Researcher: What surface does this nanobody cover on its target, an ORF6N domain-containing protein from Bacteroidales?

The target sequence is: MDLQIIQNKIFEVRGYRVMLDLHLAELYQVETRALKQAVKRNIDRFPSDFMFELNKDEWLGLITNCDKFPDNIRHTPTPPMAFTEQG

The starting nanobody is: QVQLQESGGGLVQAGGSLRLSCTYSGQTSSILLFGWFRQAPGKERETVATIFAKIGLTQYADAVKGRFTISRDNAKDTVYLEMNSLKPEDTAVYYCASTTLDPDGTLTDNWGQGTQVTVSS

Co-folded model of the target and the binder:
Amino acid sequence: MDLQIIQNKIFEVRGYRVMLDLHLAELYQVETRALKQAVKRNIDRFPSDFMFELNKDEWLGLITNCDKFPDNIRHTPTPPMAFTEQG
Amino acid sequence: QVQLQESGGGLVQAGGSLRLSCTYSGQTSSILLFGWFRQAPGKERETVATIFAKIGLTQYADAVKGRFTISRDNAKDTVYLEMNSLKPEDTAVYYCASTTLDPDGTLTDNWGQGTQVTVSS
Repeated sequence: MDLQIIQNKIFEVRGYRVMLDLHLAELYQVETRALKQAVKRNIDRFPSDFMFELNKDEWLGLITNCDKFPDNIRHTPTPPMAFTEQG
Repeated sequence: QVQLQESGGGLVQAGGSLRLSCTYSGQTSSILLFGWFRQAPGKERETVATIFAKIGLTQYADAVKGRFTISRDNAKDTVYLEMNSLKPEDTAVYYCASTTLDPDGTLTDNWGQGTQVTVSS
């Protein structure tokens, strides 16, 4: 696993180191929608700070300041899930 | 097709430390998470800690934050749970699990057999 590729997809949001759902889905070569559904269906078995959804201002800030996102994602109105590192 | 085997459980005095190990084998490329879970008598199984298999991000239940550490040694195909400052409330059977994400959005868990941790006062 190339650490530089992974580090380029780690952001800081709300003081957490996070990976966004679209990037995690890319690593597992699954649809982002499938990843999000799986997490939402099973939320009870994750720690309380496992993930959060970005608000629109946080998402806009990331896509405005970073060219790492595909064009189709830049136009979606739905902010992504962020998967956190706690501790 | 993931096999998991826990070890390292036992009896320890309150304030003590213990390290659980979970050796895994099989097809691991689709594993999203490894995790440690626990179940005390008469209670529901609860999440203790999780680690993303490919990116190493970790998460902890509030009750164990600052005391427990999940880690992974890929060279040994092993996931660890380092437990410090143990309390009688930590007494439970501890389970290792892997969580696989299928392309259709289904999560599938593979569970180990469990290992008993008993913390005496």

Modeller: It covers a largely hydrophobic face, including the target's Leu24, Tyr28, Phe46 and Phe50, flanked by a helix carrying Arg41 and Arg45 and by the stretch from Phe83 to Gly87. Numbering is sequential along each chain, with no antibody scheme. All the structures and binding changes here are computed predictions, not measurements.

Researcher: Is there any binding benefit from L32I in CDR1?

Modeller: None, it's predicted to be a large liability. The binder's Leu32 rests against the target's Leu24 and Tyr28, and its backbone hydrogen-bonds to Tyr28. The variant has no reliable pose, but isoleucine branches close to the backbone and may fit this spot poorly.

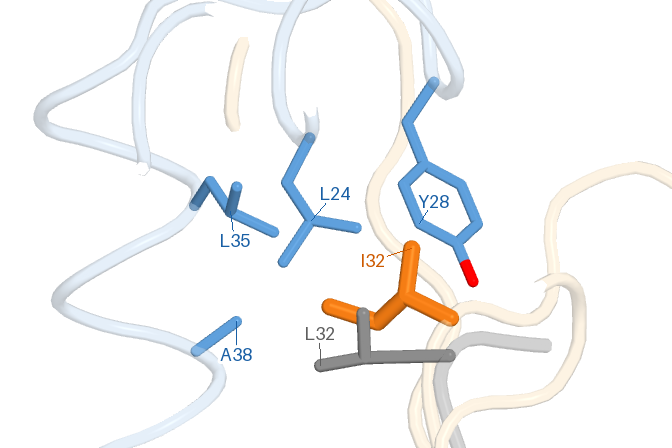
L32I near the target's Leu24, Tyr28 and Leu35, with the old side chain gray, the new one orange and target residues blue. Throughout, dashed lines are the polar contacts of just the one model drawn; the description keeps to bonds found in a majority of the models.

Researcher: Would swapping in T58L in CDR2 together with L101F in CDR3 improve our hit?

Modeller: No, the prediction is a setback. The binder's Thr58 forms a backbone hydrogen bond with the target's Gln86, while its Leu101 touches the target's Val30 and Leu35. The variant can't be placed with confidence, and neither edit can be blamed alone.

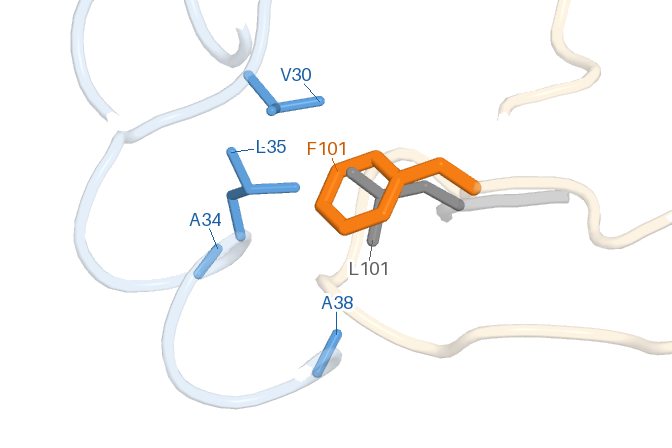
L101F beside the target's Val30, Ala34, Leu35 and Ala38.

Researcher: Does L101H on its own make a better or a worse binder?

Modeller: A much worse one, as modelled, with no dependable pose. The target's Val30 and Leu35 offer nonpolar contact, which probably suits leucine better than a polar ring.

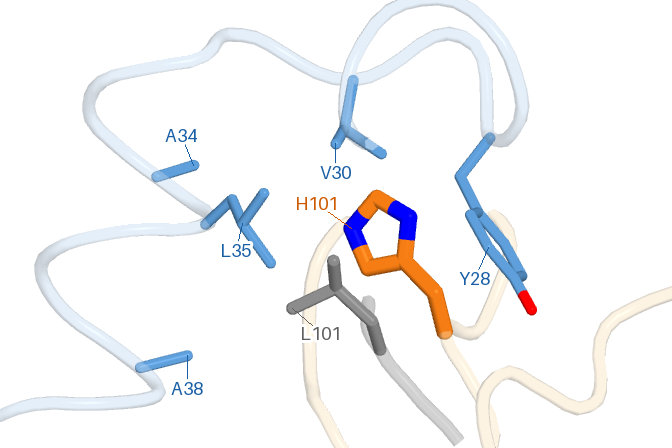
L101H laid onto the earlier design's pose, near the target's Val30, Ala34 and Leu35.

Researcher: Does G105D in CDR3 hurt binding?

Modeller: Yes, it's predicted to hurt. The binder's Gly105 only grazes the target's Ala34, Ala38 and Arg41. The variant's pose is uncertain, though a charge beside those alanines could be costly despite the nearby arginine.

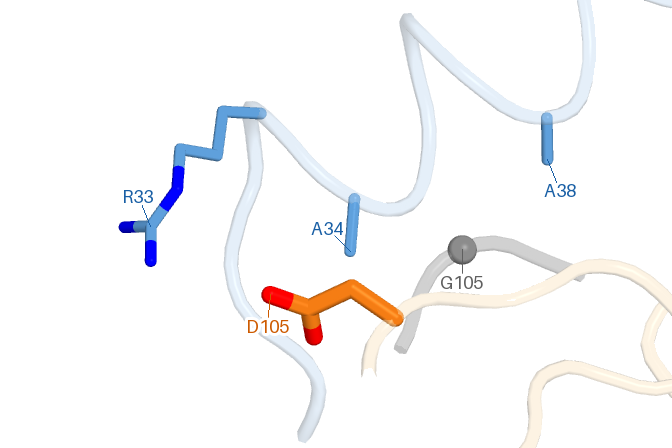
G105D beside the target's Arg33, Ala34 and Ala38.

Researcher: Do L57M in CDR2 and T100L in CDR3 together make the binder stick better?

Modeller: Yes, predicted binding improves, and both edits carry forward into the best design so far. The binder's Met57 keeps leucine's contacts with the target's Thr84 and Glu85 and also reaches Val18. Binder position 100 has no lasting target contact with either side chain. Methionine's reach is a plausible explanation, but this variant doesn't separate the edits.

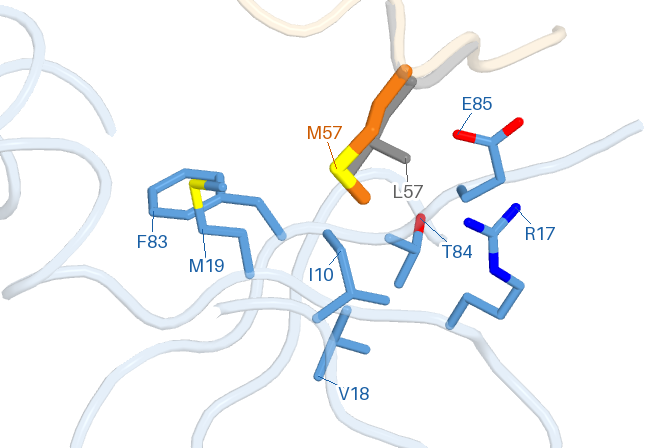
L57M among the target's Val18, Met19, Phe83, Thr84 and Glu85.

Researcher: Would F52G in CDR2 tighten or loosen the grip?

Modeller: Loosen it greatly, by prediction. The binder's Phe52 nestles among the target's Leu24, Phe50 and Phe83. Glycine leaves nothing to fill that hydrophobic space, which may be why no convincing pose emerges.

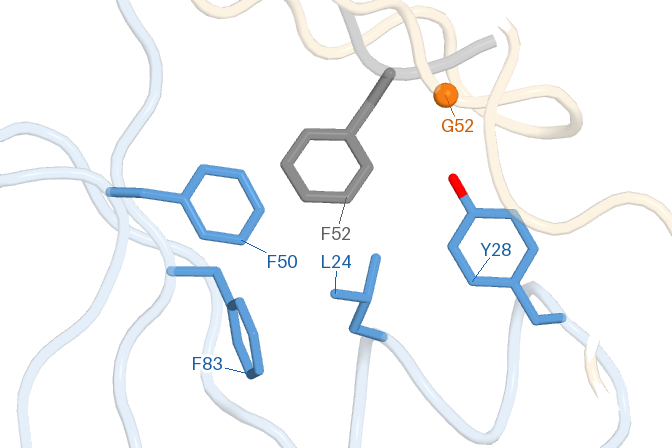
F52G with the target's Leu24, Tyr28, Phe50 and Phe83.

Researcher: Any benefit from G105L?

Modeller: None, it's a predicted liability. Where glycine hardly makes contact, the binder's Leu105 leans on the target's Ala34 and hydrogen-bonds through its backbone to Arg41. The binder's Lys54 loses its hydrogen bond to the backbone of the target's Leu27. Extra hydrophobic bulk here doesn't seem to pay.

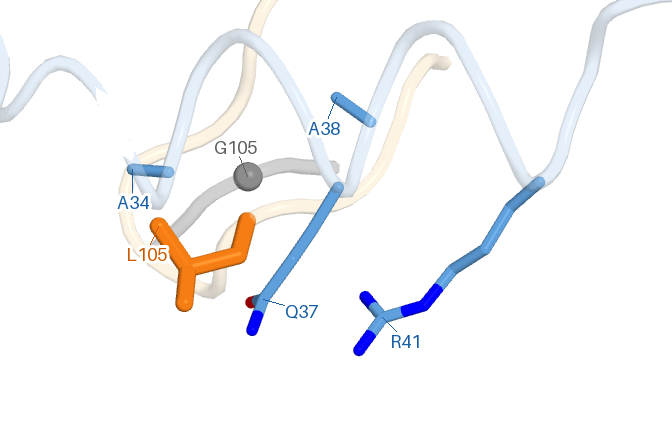
G105L beside the target's Ala34, Gln37, Ala38 and Arg41.

Researcher: Would switching to the G105N variant be an improvement?

Modeller: Yes, a computed improvement, and it becomes the best design so far. The binder's Asn105 settles against the target's Ala34. Elsewhere, the binder's Thr47 gains contact with the target's Arg45 and Phe46, and its Phe52 with Tyr28. The Lys54 bond disappears here too, so that loss alone can't explain leucine's result. A neutral, polar amide may suit this helix surface better than a charge or a greasy side chain.

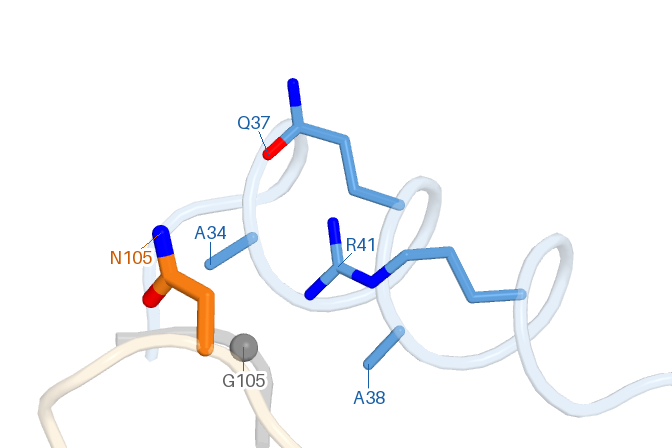
G105N beside the target's Ala34, Gln37, Ala38 and Arg41.

Researcher: Does going back to leucine with M57L give a better or a worse binder?

Modeller: A far worse one, in the prediction. The binder's Met57 now lies across the target's Met19, Phe83, Thr84 and Glu85, whereas leucine keeps only Glu85. This isolates position 57 and suggests that methionine's long, flexible chain reaches hydrophobic surface that leucine misses.

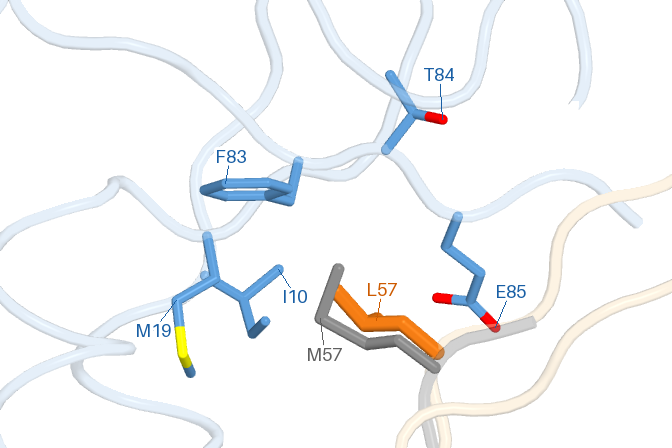
M57L among the target's Met19, Phe83, Thr84 and Glu85.

Researcher: Does F52G hurt now that the binder carries Asn105?

Modeller: Yes, the predicted damage is again large. The binder's Phe52 touches the target's Leu24, Tyr28 and Phe83 in this design, and without the ring there is again no trustworthy pose.

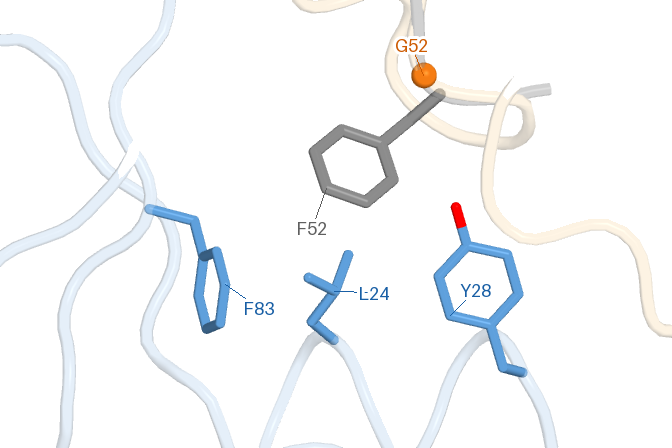
F52G with the target's Leu24, Tyr28 and Phe83.

Researcher: Does T106N in CDR3 make it stick better?

Modeller: Yes, modelled binding improves, so this is the best design so far. The binder's Thr106 has no persistent target contact, while asparagine hydrogen-bonds to the target's Asn42, probably helped by its longer reach. The backbone of the binder's Asp104 also gains a hydrogen bond to the target's Arg41.

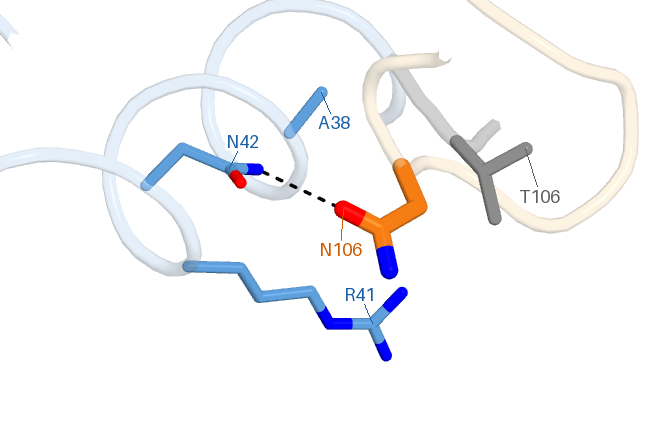
T106N beside the target's Ala38, Arg41 and Asn42.

Researcher: Would Q59L in CDR2 tighten or loosen the grip?

Modeller: It's expected to loosen it sharply. The binder's Gln59 lies against the target's Phe50 and hydrogen-bonds to the backbone of Thr84. Leucine's side chain can't make that bond, a possible cause, though the variant's pose is unresolved.

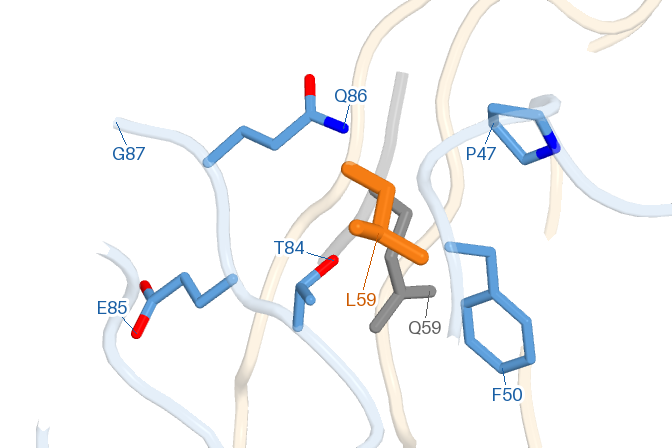
Q59L near the target's Pro47, Phe50, Thr84 and Gln86.

Researcher: Is there any benefit from I55V in CDR2?

Modeller: Yes, a predicted benefit, making this the best design so far. The binder's Ile55 touches the target's Ile6, Met19 and Leu24. Valine keeps Ile6 and Leu24 and trades Met19 for Leu27. The smaller side chain may sit more comfortably, though that trade doesn't clearly explain the gain.

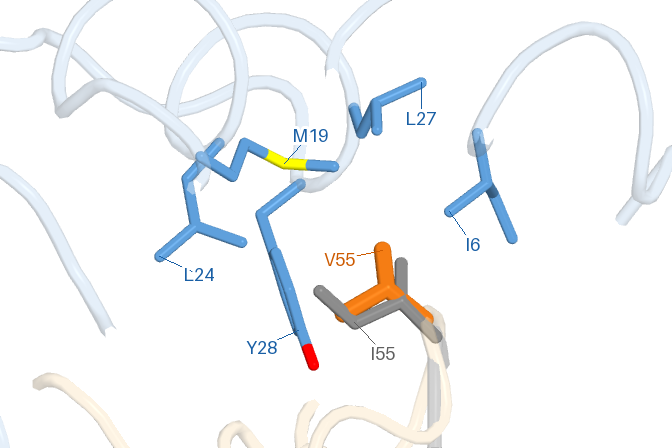
I55V among the target's Ile6, Met19, Leu24 and Leu27.

Researcher: Would taking the F52M variant instead improve our hit?

Modeller: No, it's a major predicted setback. Methionine keeps the target's Leu24 and Phe83 but loses phenylalanine's contacts with Tyr28 and Phe50. Hydrogen bonds from the binder's Asn105 and Asn106 to the target's Ala38 and Asn42 also go. Taken with the glycine variants, this suggests the site needs a ring's broad surface as well as hydrophobicity.

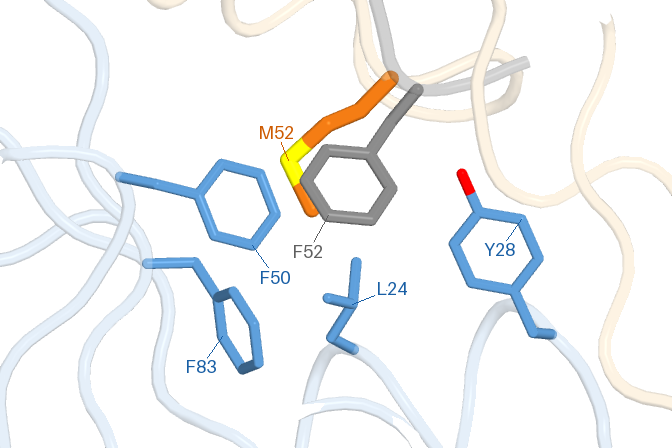
F52M among the target's Leu24, Tyr28, Phe50 and Phe83.

Researcher: With Val55 in the binder, does Q59L make it better or worse?

Modeller: Much worse again, as computed. This time there is a pose: leucine keeps the target's Phe50 and Gln86 and adds Phe46 and Pro47, but forfeits the hydrogen bond to Thr84. The binder's Leu33 and Phe52 also lose the target's Phe50 and Phe83, respectively. The added nonpolar contact apparently can't replace glutamine's anchoring.

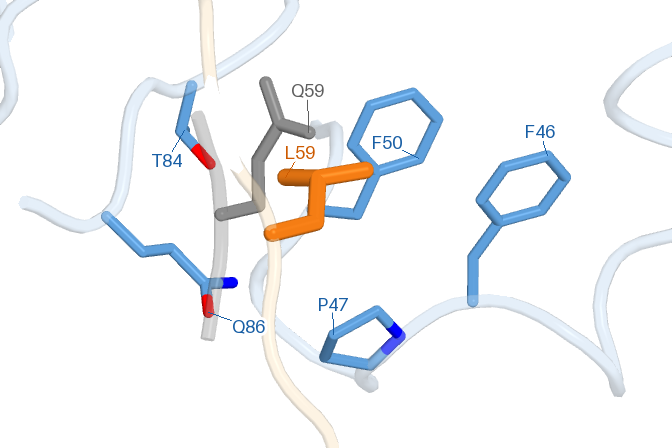
Q59L among the target's Phe46, Pro47, Phe50, Thr84 and Gln86.

Researcher: Does N105L hurt binding?

Modeller: Yes, the model says it does. In this design the binder's Asn105 touches the target's Ala34 and Gln37, hydrogen-bonds to Gln37, and bonds through its backbone to Ala38 and Arg41. Leucine retains only the Ala34 and Arg41 contacts, which supports the idea that the amide matters.

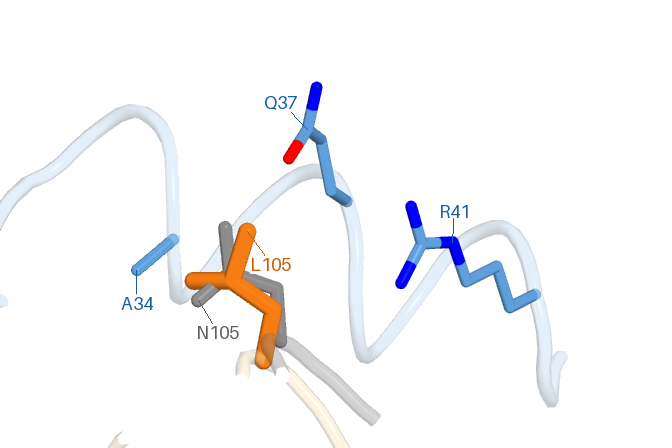
N105L beside the target's Ala34, Gln37 and Arg41.

Researcher: Does L32R make the binder stick better?

Modeller: No, predicted binding is far worse. The binder's Leu32 now sits against the target's Tyr28 and Leu35, still with its backbone bond to Tyr28. No reliable pose emerges with arginine, whose long, charged chain probably suits that nonpolar spot badly. Since isoleucine also fares poorly, shape seems to count too.

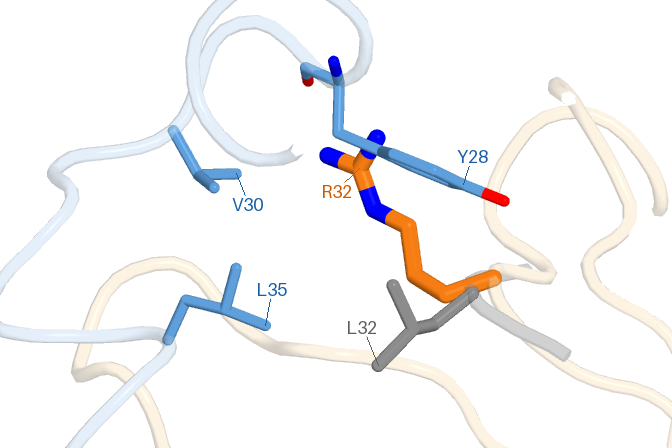
L32R laid onto the earlier design's pose, near the target's Tyr28, Val30 and Leu35.

Researcher: Would L107A in CDR3 tighten or loosen the grip?

Modeller: Loosen it a great deal, the model predicts. The binder's Leu107 fits against the target's Ala38, Asn42 and Phe46. Alanine loses that packing and makes only a backbone hydrogen bond to Arg41. The binder's Asp109 gains a salt bridge to the target's Arg41, but that apparently doesn't compensate for the missing bulk.

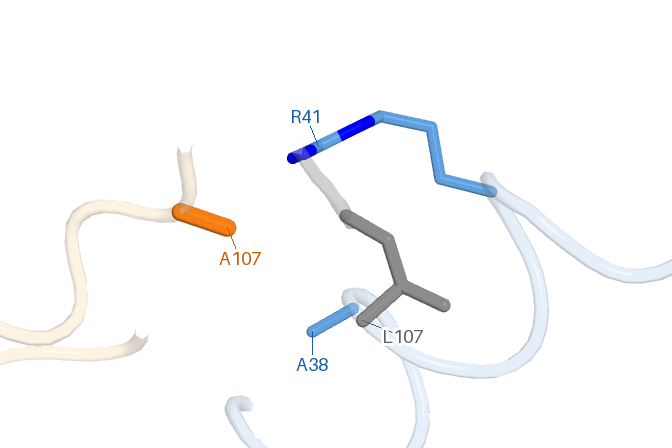
L107A near the target's Ala38 and Arg41, with the old binder laid onto the new pose.

Researcher: Any binding benefit from T58G?

Modeller: None, it's a serious predicted liability. The binder's Thr58 hydrogen-bonds through its backbone to the target's Glu85 and Gln86, and through its side chain to the backbone of Gly87. Glycine keeps only the Gln86 bond. It lacks the hydroxyl, and its flexibility may also unsettle the backbone pairing.

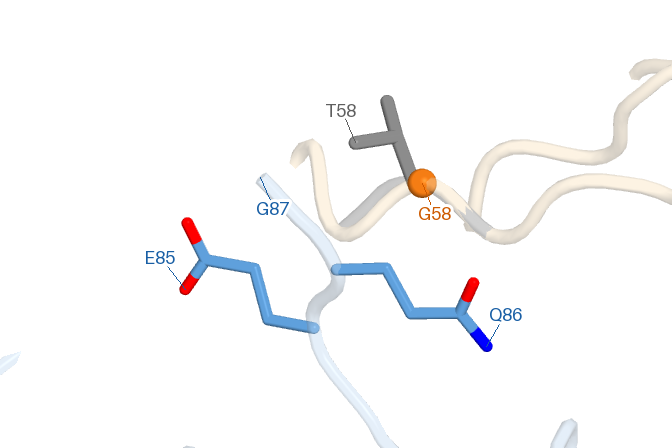
T58G beside the target's Glu85, Gln86 and Gly87.

Researcher: Which design comes out best overall?

Modeller: The one combining I55V, L57M, T100L, G105N and T106N. It is predicted to bind far better than the start, with a confidently modelled interface, although T100L is never assessed alone.

Its sequence is: QVQLQESGGGLVQAGGSLRLSCTYSGQTSSILLFGWFRQAPGKERETVATIFAKVGMTQYADAVKGRFTISRDNAKDTVYLEMNSLKPEDTAVYYCASTLLDPDNNLTDNWGQGTQVTVSS

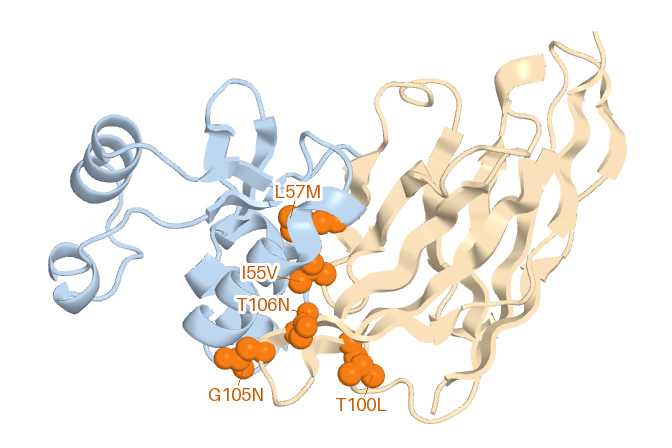
The final complex, with the target pale blue, the binder pale orange and side chains that differ from the start as orange spheres.

Researcher: So what does this target want from a binder?

Modeller: The predictions favor well-fitted hydrophobic side chains on its nonpolar face. That means phenylalanine at binder position 52 among the target's Leu24, Tyr28, Phe50 and Phe83, with leucines at 32, 101 and 107, a compact valine at 55, and methionine at 57 reaching the target's Met19 and Phe83.

Around that core they favor neutral hydrogen-bonding side chains: the binder's Thr58 and Gln59 along the target's Thr84 to Gly87, and its Asn105 and Asn106 facing the target's Gln37 and Asn42. The binder's Asp109 also forms a salt bridge with the target's Arg45, though no edit probes it.

They argue against shrinking binder positions 52, 58 or 107, putting isoleucine or arginine at 32, histidine at 101 or aspartate at 105, and using leucine in place of methionine at 57 or the amides at 59 and 105.